A binder for this site on a bacterial BolA family transcriptional regulator faced a problem of mixed chemistry. The target's helices presented aliphatic and aromatic side chains among charged ones, while the adjoining strands offered backbone groups and an arginine. Covering such a surface means shielding its nonpolar parts from water without leaving its polar groups short of partners.

The target sequence was: MKPTVELIQNILQKKFHPTELTVRDDKAEHLGHAHQDSGHFTVIIKSPIFQGKTLVEKHRMVYDALGTLMQTHIHALRIQASEK

The starting design, a 94-residue minibinder, was: LPILNKEESKKVNELISLVEKAAKNEISTAYVQDYVEEQGLTKKMVENVVVRIAKVMGKDSEEIQMRYISVLFVVAKEVGMQDKAFDILEKYFN

Modelled complex:
Amino acid sequence: MKPTVELIQNILQKKFHPTELTVRDDKAEHLGHAHQDSGHFTVIIKSPIFQGKTLVEKHRMVYDALGTLMQTHIHALRIQASEK
Amino acid sequence: LPILNKEESKKVNELISLVEKAAKNEISTAYVQDYVEEQGLTKKMVENVVVRIAKVMGKDSEEIQMRYISVLFVVAKEVGMQDKAFDILEKYFN
């Protein structure tokens, strides 16, 4: 199993310096794959860096920070991003 | 918006319904993803979906709005439209 949760945690920690960060592998949503990680993750992130950003901007900021992981490891990503 | 034929319109309407259900936690996002993959939706059809939802999603709670954005990104990713989907959301929702 790939440590994709750790990769996501490390990137988001460095980029956003969050006050709260939860990264979850949503295995229940990925039925029928053989021996792969689910590729489905939930991120709950709170950071003052999101101050003054719209919901769409917050999502885009997180997707941009994850960069190539969105193409190689992350198949679907749920994001709950807020400033507090 | 580009004009859709009858078959395309039916699939777009079905996908809009599925996205709404997923945003409200009535079905999983994986089901929406499977639908897009299996039905062979085009960029034109996905653009229609994103625009129509962006125009109405503001009526829902902020929690549901966040889930709409996440589900729409999954849909857009299946057809390689991630950046355009964000641009559409910024234009019509924000």

Binder helices 4 and 5 lay against the target's helical surface from L55 to M70. Helix 4 also reached the target strand carrying R78, as did helix 2. Each mutant below was made from the current lead, initially the starting design, and compared with it. All structures and binding outcomes were computational predictions, and none was measured.

The edit I69->N, in helix 4, was predicted to be strongly deleterious. The isoleucine had rested against target L55, V56 and H59. Asparagine stayed against L55 and H59, even forming a hydrogen bond to the histidine, but lost V56. Binder S70 also lost its hydrogen bond to target H59, and binder F73 and F93 lost some packing. The new bond probably could not repay the cost of placing an amide in largely nonpolar surroundings.

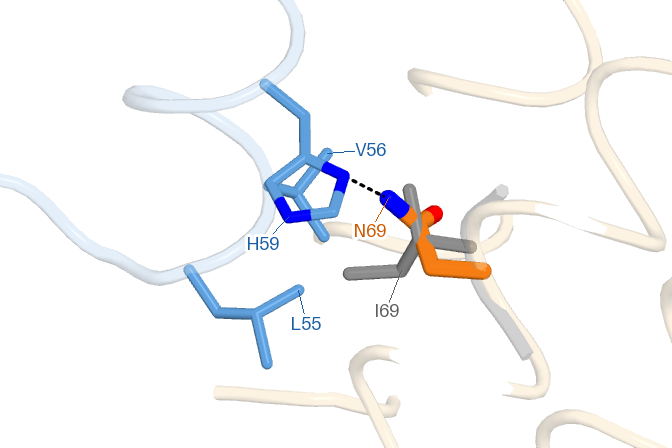
Binder edit I69->N is shown with the old side chain in gray, the new one in orange, and target L55, V56 and H59 in blue. Dashes in these pictures mark polar contacts in a single prediction; the text goes by what most predictions agree on, which may be fewer bonds.

At the binder's C terminus, N94->M was predicted to be neutral. The asparagine had hydrogen-bonded to target T54 and touched both T54 and V56, whereas methionine found no lasting partner. Chain ends are often mobile, which may explain why these contacts could be given up so cheaply.

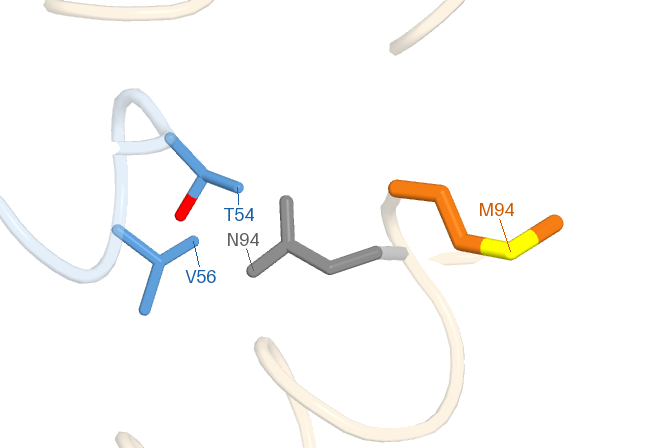
Binder edit N94->M is shown with target T54 and V56.

The helix 5 edit L89->E was predicted to be tolerated. Glutamate lay against target V56, as leucine had, although binder E90 now sat near the like charge of target E57. The methylene groups of glutamate can supply a nonpolar contact while its carboxylate points toward water, and that was presumably enough here.

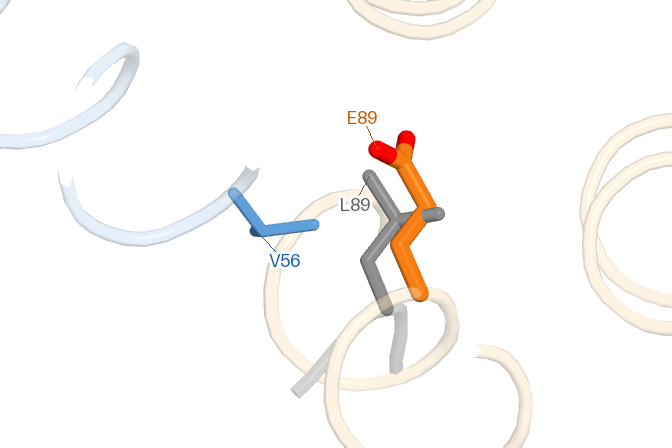
Binder edit L89->E appears beside target V56.

D83->S, also in helix 5, left the predicted stability of the complex about the same. Aspartate had formed a salt bridge with target R60, which the uncharged serine only grazed. Binder D87 and E90 also paired with that arginine, so the lost bridge may have been redundant.

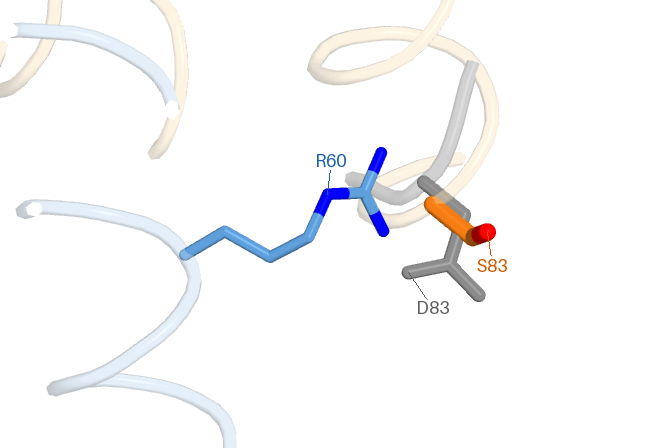
Binder edit D83->S is drawn with target R60.

In helix 4, K77->A was neutral in silico. The lysine had donated a hydrogen bond to the backbone of target M70, and alanine made no persistent contact with the target. Elsewhere, binder F73 exchanged target M70 for H59, and binder D87 lost its salt bridge to target R60. A bond from a flexible lysine competes with water and may have contributed little.

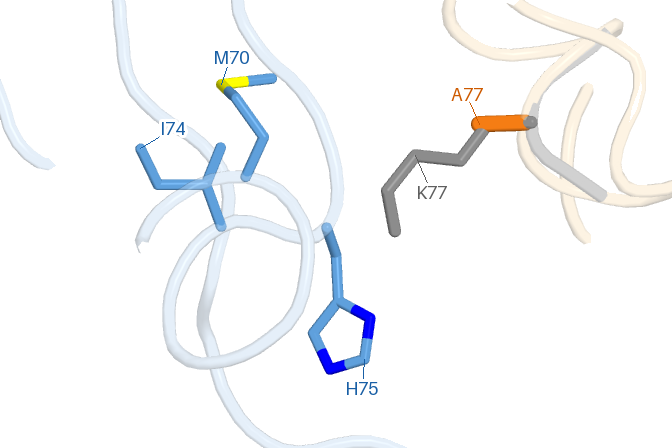
Binder edit K77->A is shown with target M70, I74 and H75.

The E62->D mutant performed about as well in silico as the current lead. This helix 4 glutamate had leaned on target L55, and aspartate, shorter by a methylene group, scarcely reached it. Other binder side chains still covered the leucine, which probably made the loss unimportant.

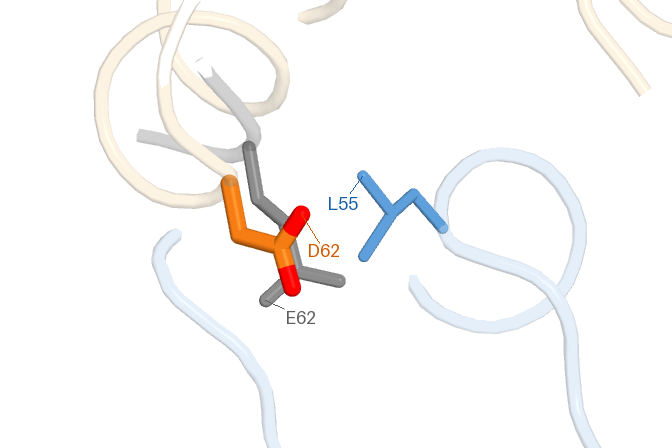
Binder edit E62->D appears beside target L55.

I69->V was predicted to be tolerated. Valine preserved the packing against target L55 and H59 but lost V56, and a few contacts elsewhere lapsed. Asparagine had also lost V56, with a very different result, so that loss alone was unlikely to explain its penalty. Together, the mutants suggested that nonpolar character mattered more at binder position 69 than the full length of isoleucine.

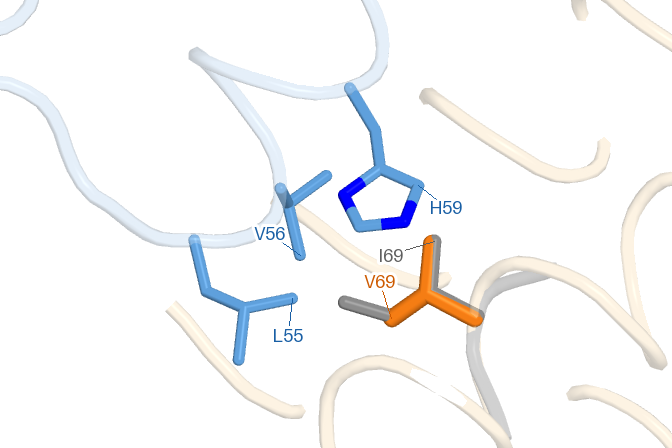
Binder edit I69->V is drawn with target L55, V56 and H59.

The charge reversal K43->E, in helix 3, was predicted to be neutral. Neither side chain engaged the target consistently. The contact between binder F73 and target M70 nevertheless disappeared, as it had in several other mutants, suggesting that it was marginal and that its loss said little about any particular edit.

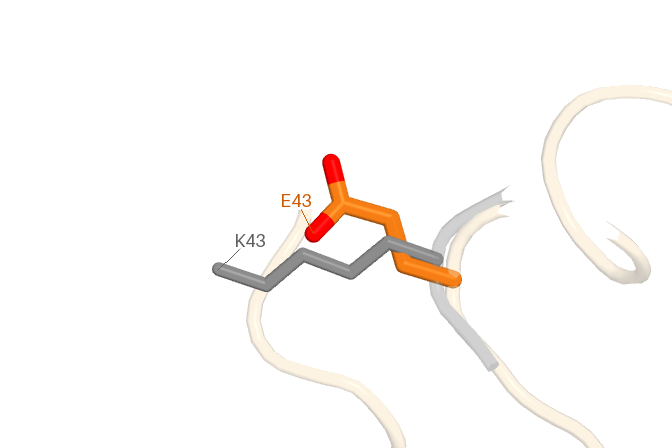
Binder edit K43->E is shown with no target residue near enough to be drawn.

Q65->L, in helix 4, was predicted neither to stabilize nor to destabilize the complex. Both glutamine and leucine lay against target L55, while neighboring binder residues gained some packing and lost some. Pairing leucine with leucine is chemically reasonable, but it may have buried little surface that glutamine had not already covered.

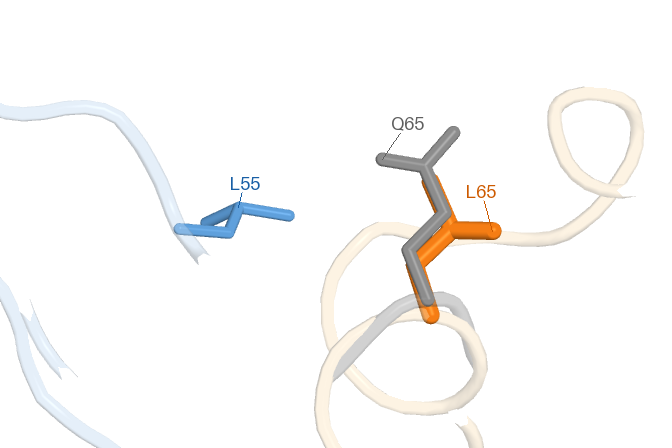
Binder edit Q65->L appears with target L55.

The helix 2 edit T29->Q was tolerated in silico. Threonine had hydrogen-bonded to target R78, whereas the longer glutamine only brushed target A76 and R78. Binder Q33 also lost its hydrogen bond to target H40. These polar contacts from helix 2 appeared dispensable, and the starting design remained the current lead.

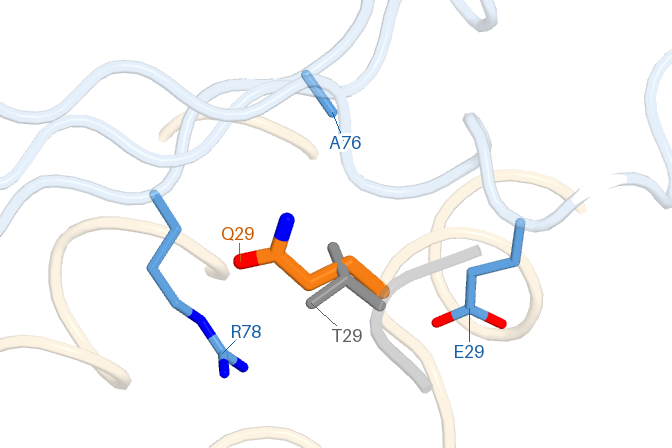
Binder edit T29->Q is shown with target E29, A76 and R78.

M66->D, in helix 4, was predicted to be beneficial. Methionine had stretched across target L55, H59 and Q80 and made a backbone hydrogen bond with H59. Aspartate gave up that packing and hydrogen-bonded to H59 through its side chain, while binder S70 lost its own bond to the histidine. A carboxylate is a good acceptor for an imidazole NH, so a better partner for H59 may have outweighed the lost nonpolar contact. This mutant became the current lead.

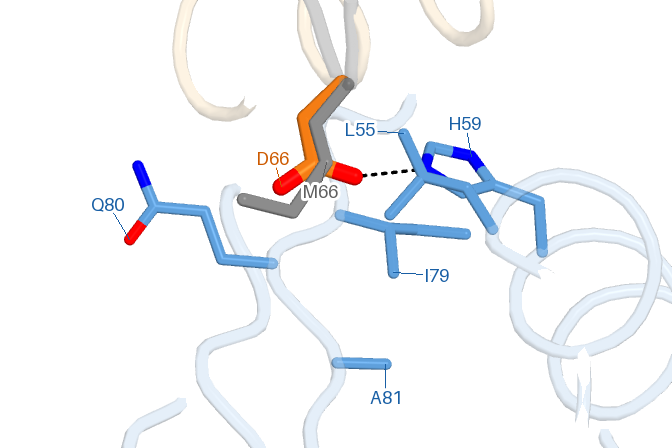
Binder edit M66->D is drawn with target L55, H59, I79, Q80 and A81.

At the adjacent position, R67->N was predicted to stabilize the complex. In the current lead, the binder's arginine had lain against target R78, bringing positive charges together. Asparagine made only glancing contact with R78, which now formed hydrogen bonds with the backbone of binder A22 and with binder T29. Removing the repulsion probably let the target's arginine settle among more suitable partners. The edit was carried forward, giving the current lead M66->D/R67->N.

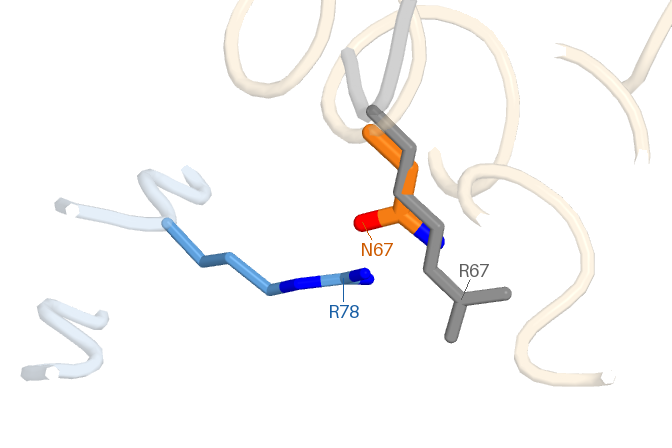
Binder edit R67->N appears beside target R78.

On this background, the helix 5 edit E90->M was predicted to be neutral. Glutamate had touched target V56 and formed a salt bridge with target R60, but it also lay near the negative charge of target E57. Methionine rested against V56 and E57, and binder S28 and Y31 picked up contacts with target H33. An attraction and a repulsion were removed together, and their effects may have roughly canceled.

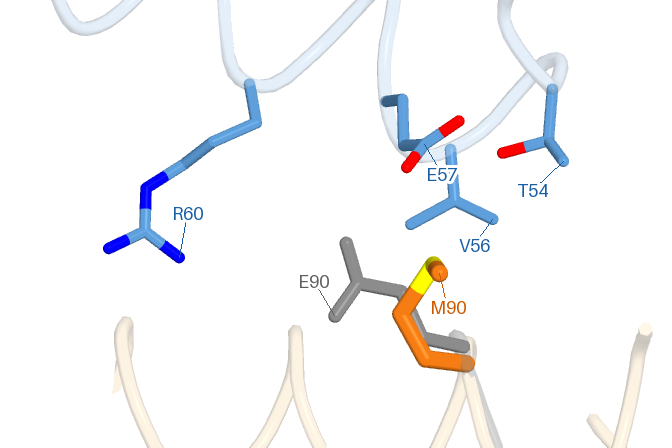
Binder edit E90->M is shown with target T54, V56, E57 and R60.

The E90->F mutant neither outperformed nor underperformed the current lead in silico. Like methionine, phenylalanine replaced the charged interactions with packing against target V56 and E57. The aromatic ring brought no evident gain, suggesting that this patch offered little reward for extra hydrophobic bulk.

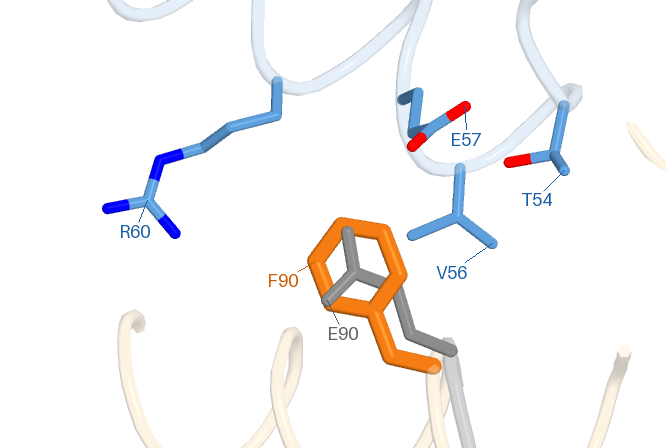
Binder edit E90->F is drawn with target T54, V56, E57 and R60.

E90->Q was predicted to be tolerated. The amide lost glutamate's contacts with target V56 and R60, but turned the unfavorable approach to target E57 into a hydrogen bond. This seemed another even exchange, and the current lead kept its glutamate.

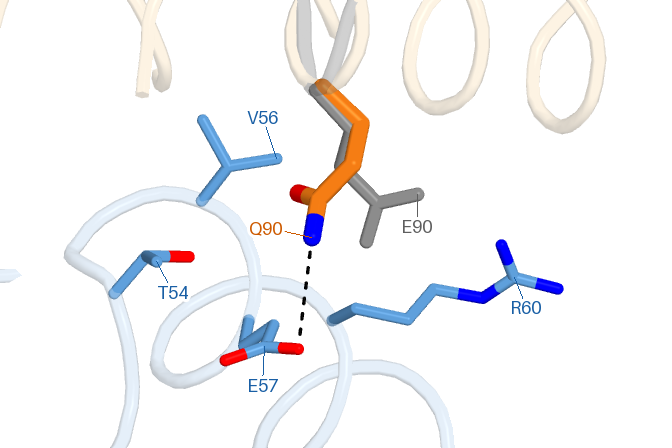
Binder edit E90->Q appears with target T54, V56, E57 and R60.

For F73->R, in helix 4, the predicted effect was neutral. Arginine lay against target Y63 as phenylalanine had, and binder A30, Y31 and Q33 gained contacts with target H30, H33 and H35, respectively. The flat guanidinium group and aliphatic stem of arginine can both rest on an aromatic ring, which may explain why so large a chemical change was accommodated.

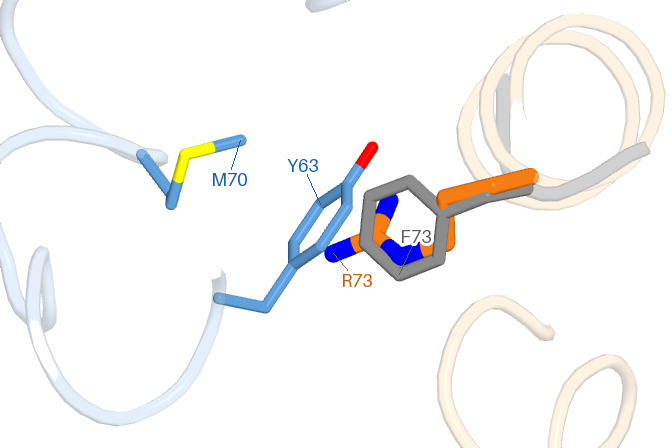
Binder edit F73->R is shown with target Y63 and M70.

S70->D, also in helix 4, was predicted to be advantageous. Serine had hydrogen-bonded to the backbone of target I79. Aspartate kept a bond to that backbone, added one to target Y63, and fitted against target L77, R78 and I79. Nearby, binder D66 gained packing with target H59, and binder F73 with target M70. The branched carboxylate thus linked a target helix to a target strand, which plausibly accounted for the gain. The current lead became M66->D/R67->N/S70->D.

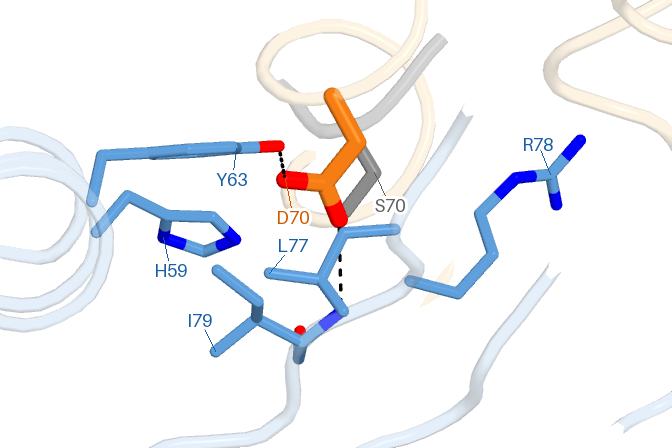
Binder edit S70->D is drawn with target H59, Y63, L77, R78 and I79.

The charge reversal E90->R was predicted to destabilize the complex. Glutamate's salt bridge to target R60 disappeared, and arginine hardly reached target V56. Binder D87 also lost its bridge to R60, while binder D70 and F86 lost some packing. Uncharged replacements had been tolerated, albeit before S70->D, so the likelier cause was the positive charge introduced near R60 rather than simple removal of the acid. The edit was not kept.

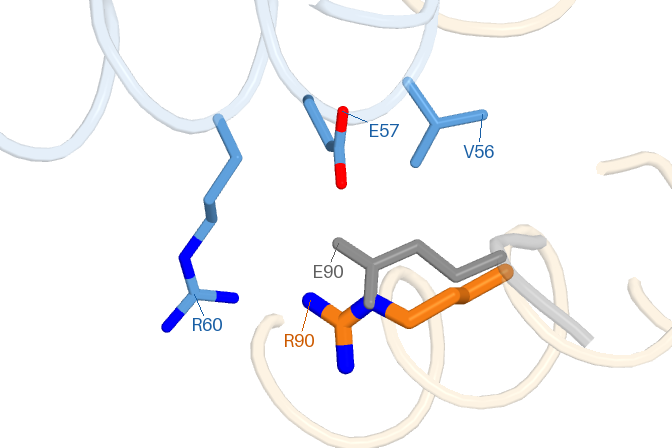
Binder edit E90->R appears with target V56, E57 and R60.

In helix 2, T29->Y was predicted to be neutral. Tyrosine traded threonine's hydrogen bond to target R78 for packing against target A76 and R78, and the backbone of binder A22 lost its bond to the arginine. The added surface contact may have just offset the lost polar interactions, and the current lead was unchanged.

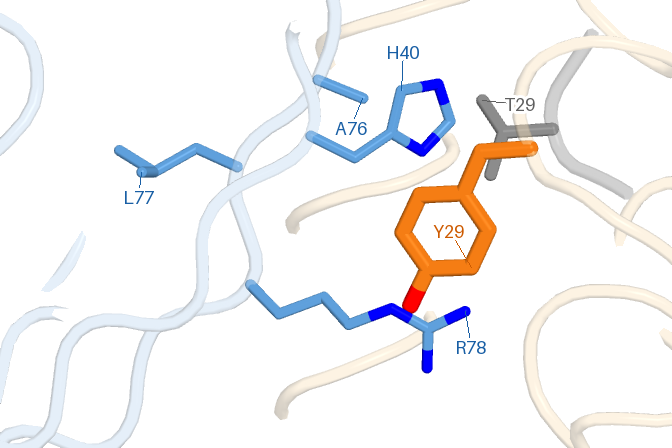
Binder edit T29->Y is shown with target H40, A76, L77 and R78.

The best design overall was M66->D/R67->N/S70->D, which far outperformed the starting design in silico and had a confidently predicted interface.

Its sequence was: LPILNKEESKKVNELISLVEKAAKNEISTAYVQDYVEEQGLTKKMVENVVVRIAKVMGKDSEEIQDNYIDVLFVVAKEVGMQDKAFDILEKYFN

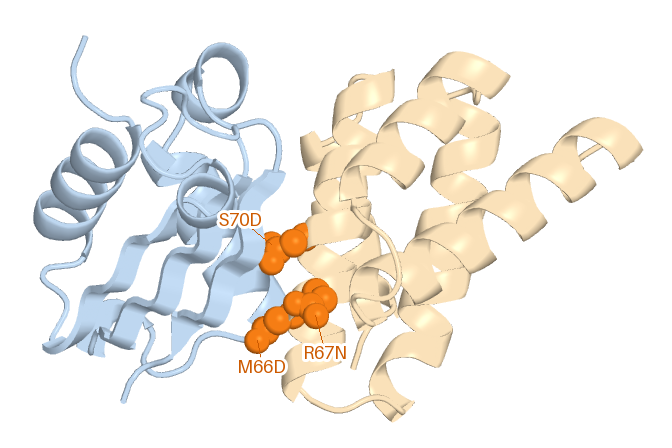
The whole final complex is shown with the target in pale blue, the binder in pale orange, and side chains that differ from the start as orange spheres.

Taken together, the predictions favored a binder whose helix 4 combined a nonpolar anchor with well-placed hydrogen bond acceptors. Binder position 69 called for an aliphatic side chain, isoleucine or valine, against target L55 and H59. Aspartate was preferred at position 66, beside target H59, and at position 70, where it joined target Y63 to the backbone of target I79. In the final model, binder D66 lay against target L55 and H59 and bonded to the histidine through the backbone, so the reason for its benefit remained uncertain. At position 67, uncharged asparagine suited the neighborhood of target R78 better than arginine did.

Around this center, binder F86 covered target H59, R60 and Y63, binder F93 covered target L55 and V56, and binder V74 met target A76, although no edit tested these positions. The acids at binder positions 83, 87 and 90 paired with target R60, and either D83 or E90 could be neutralized singly at little predicted cost. Added hydrophobicity at positions 29, 65, 90 or 94 brought no computed advantage. What the predictions disfavored was a polar amide at position 69, and positive charge at position 67 or 90, facing the target's arginines R78 and R60.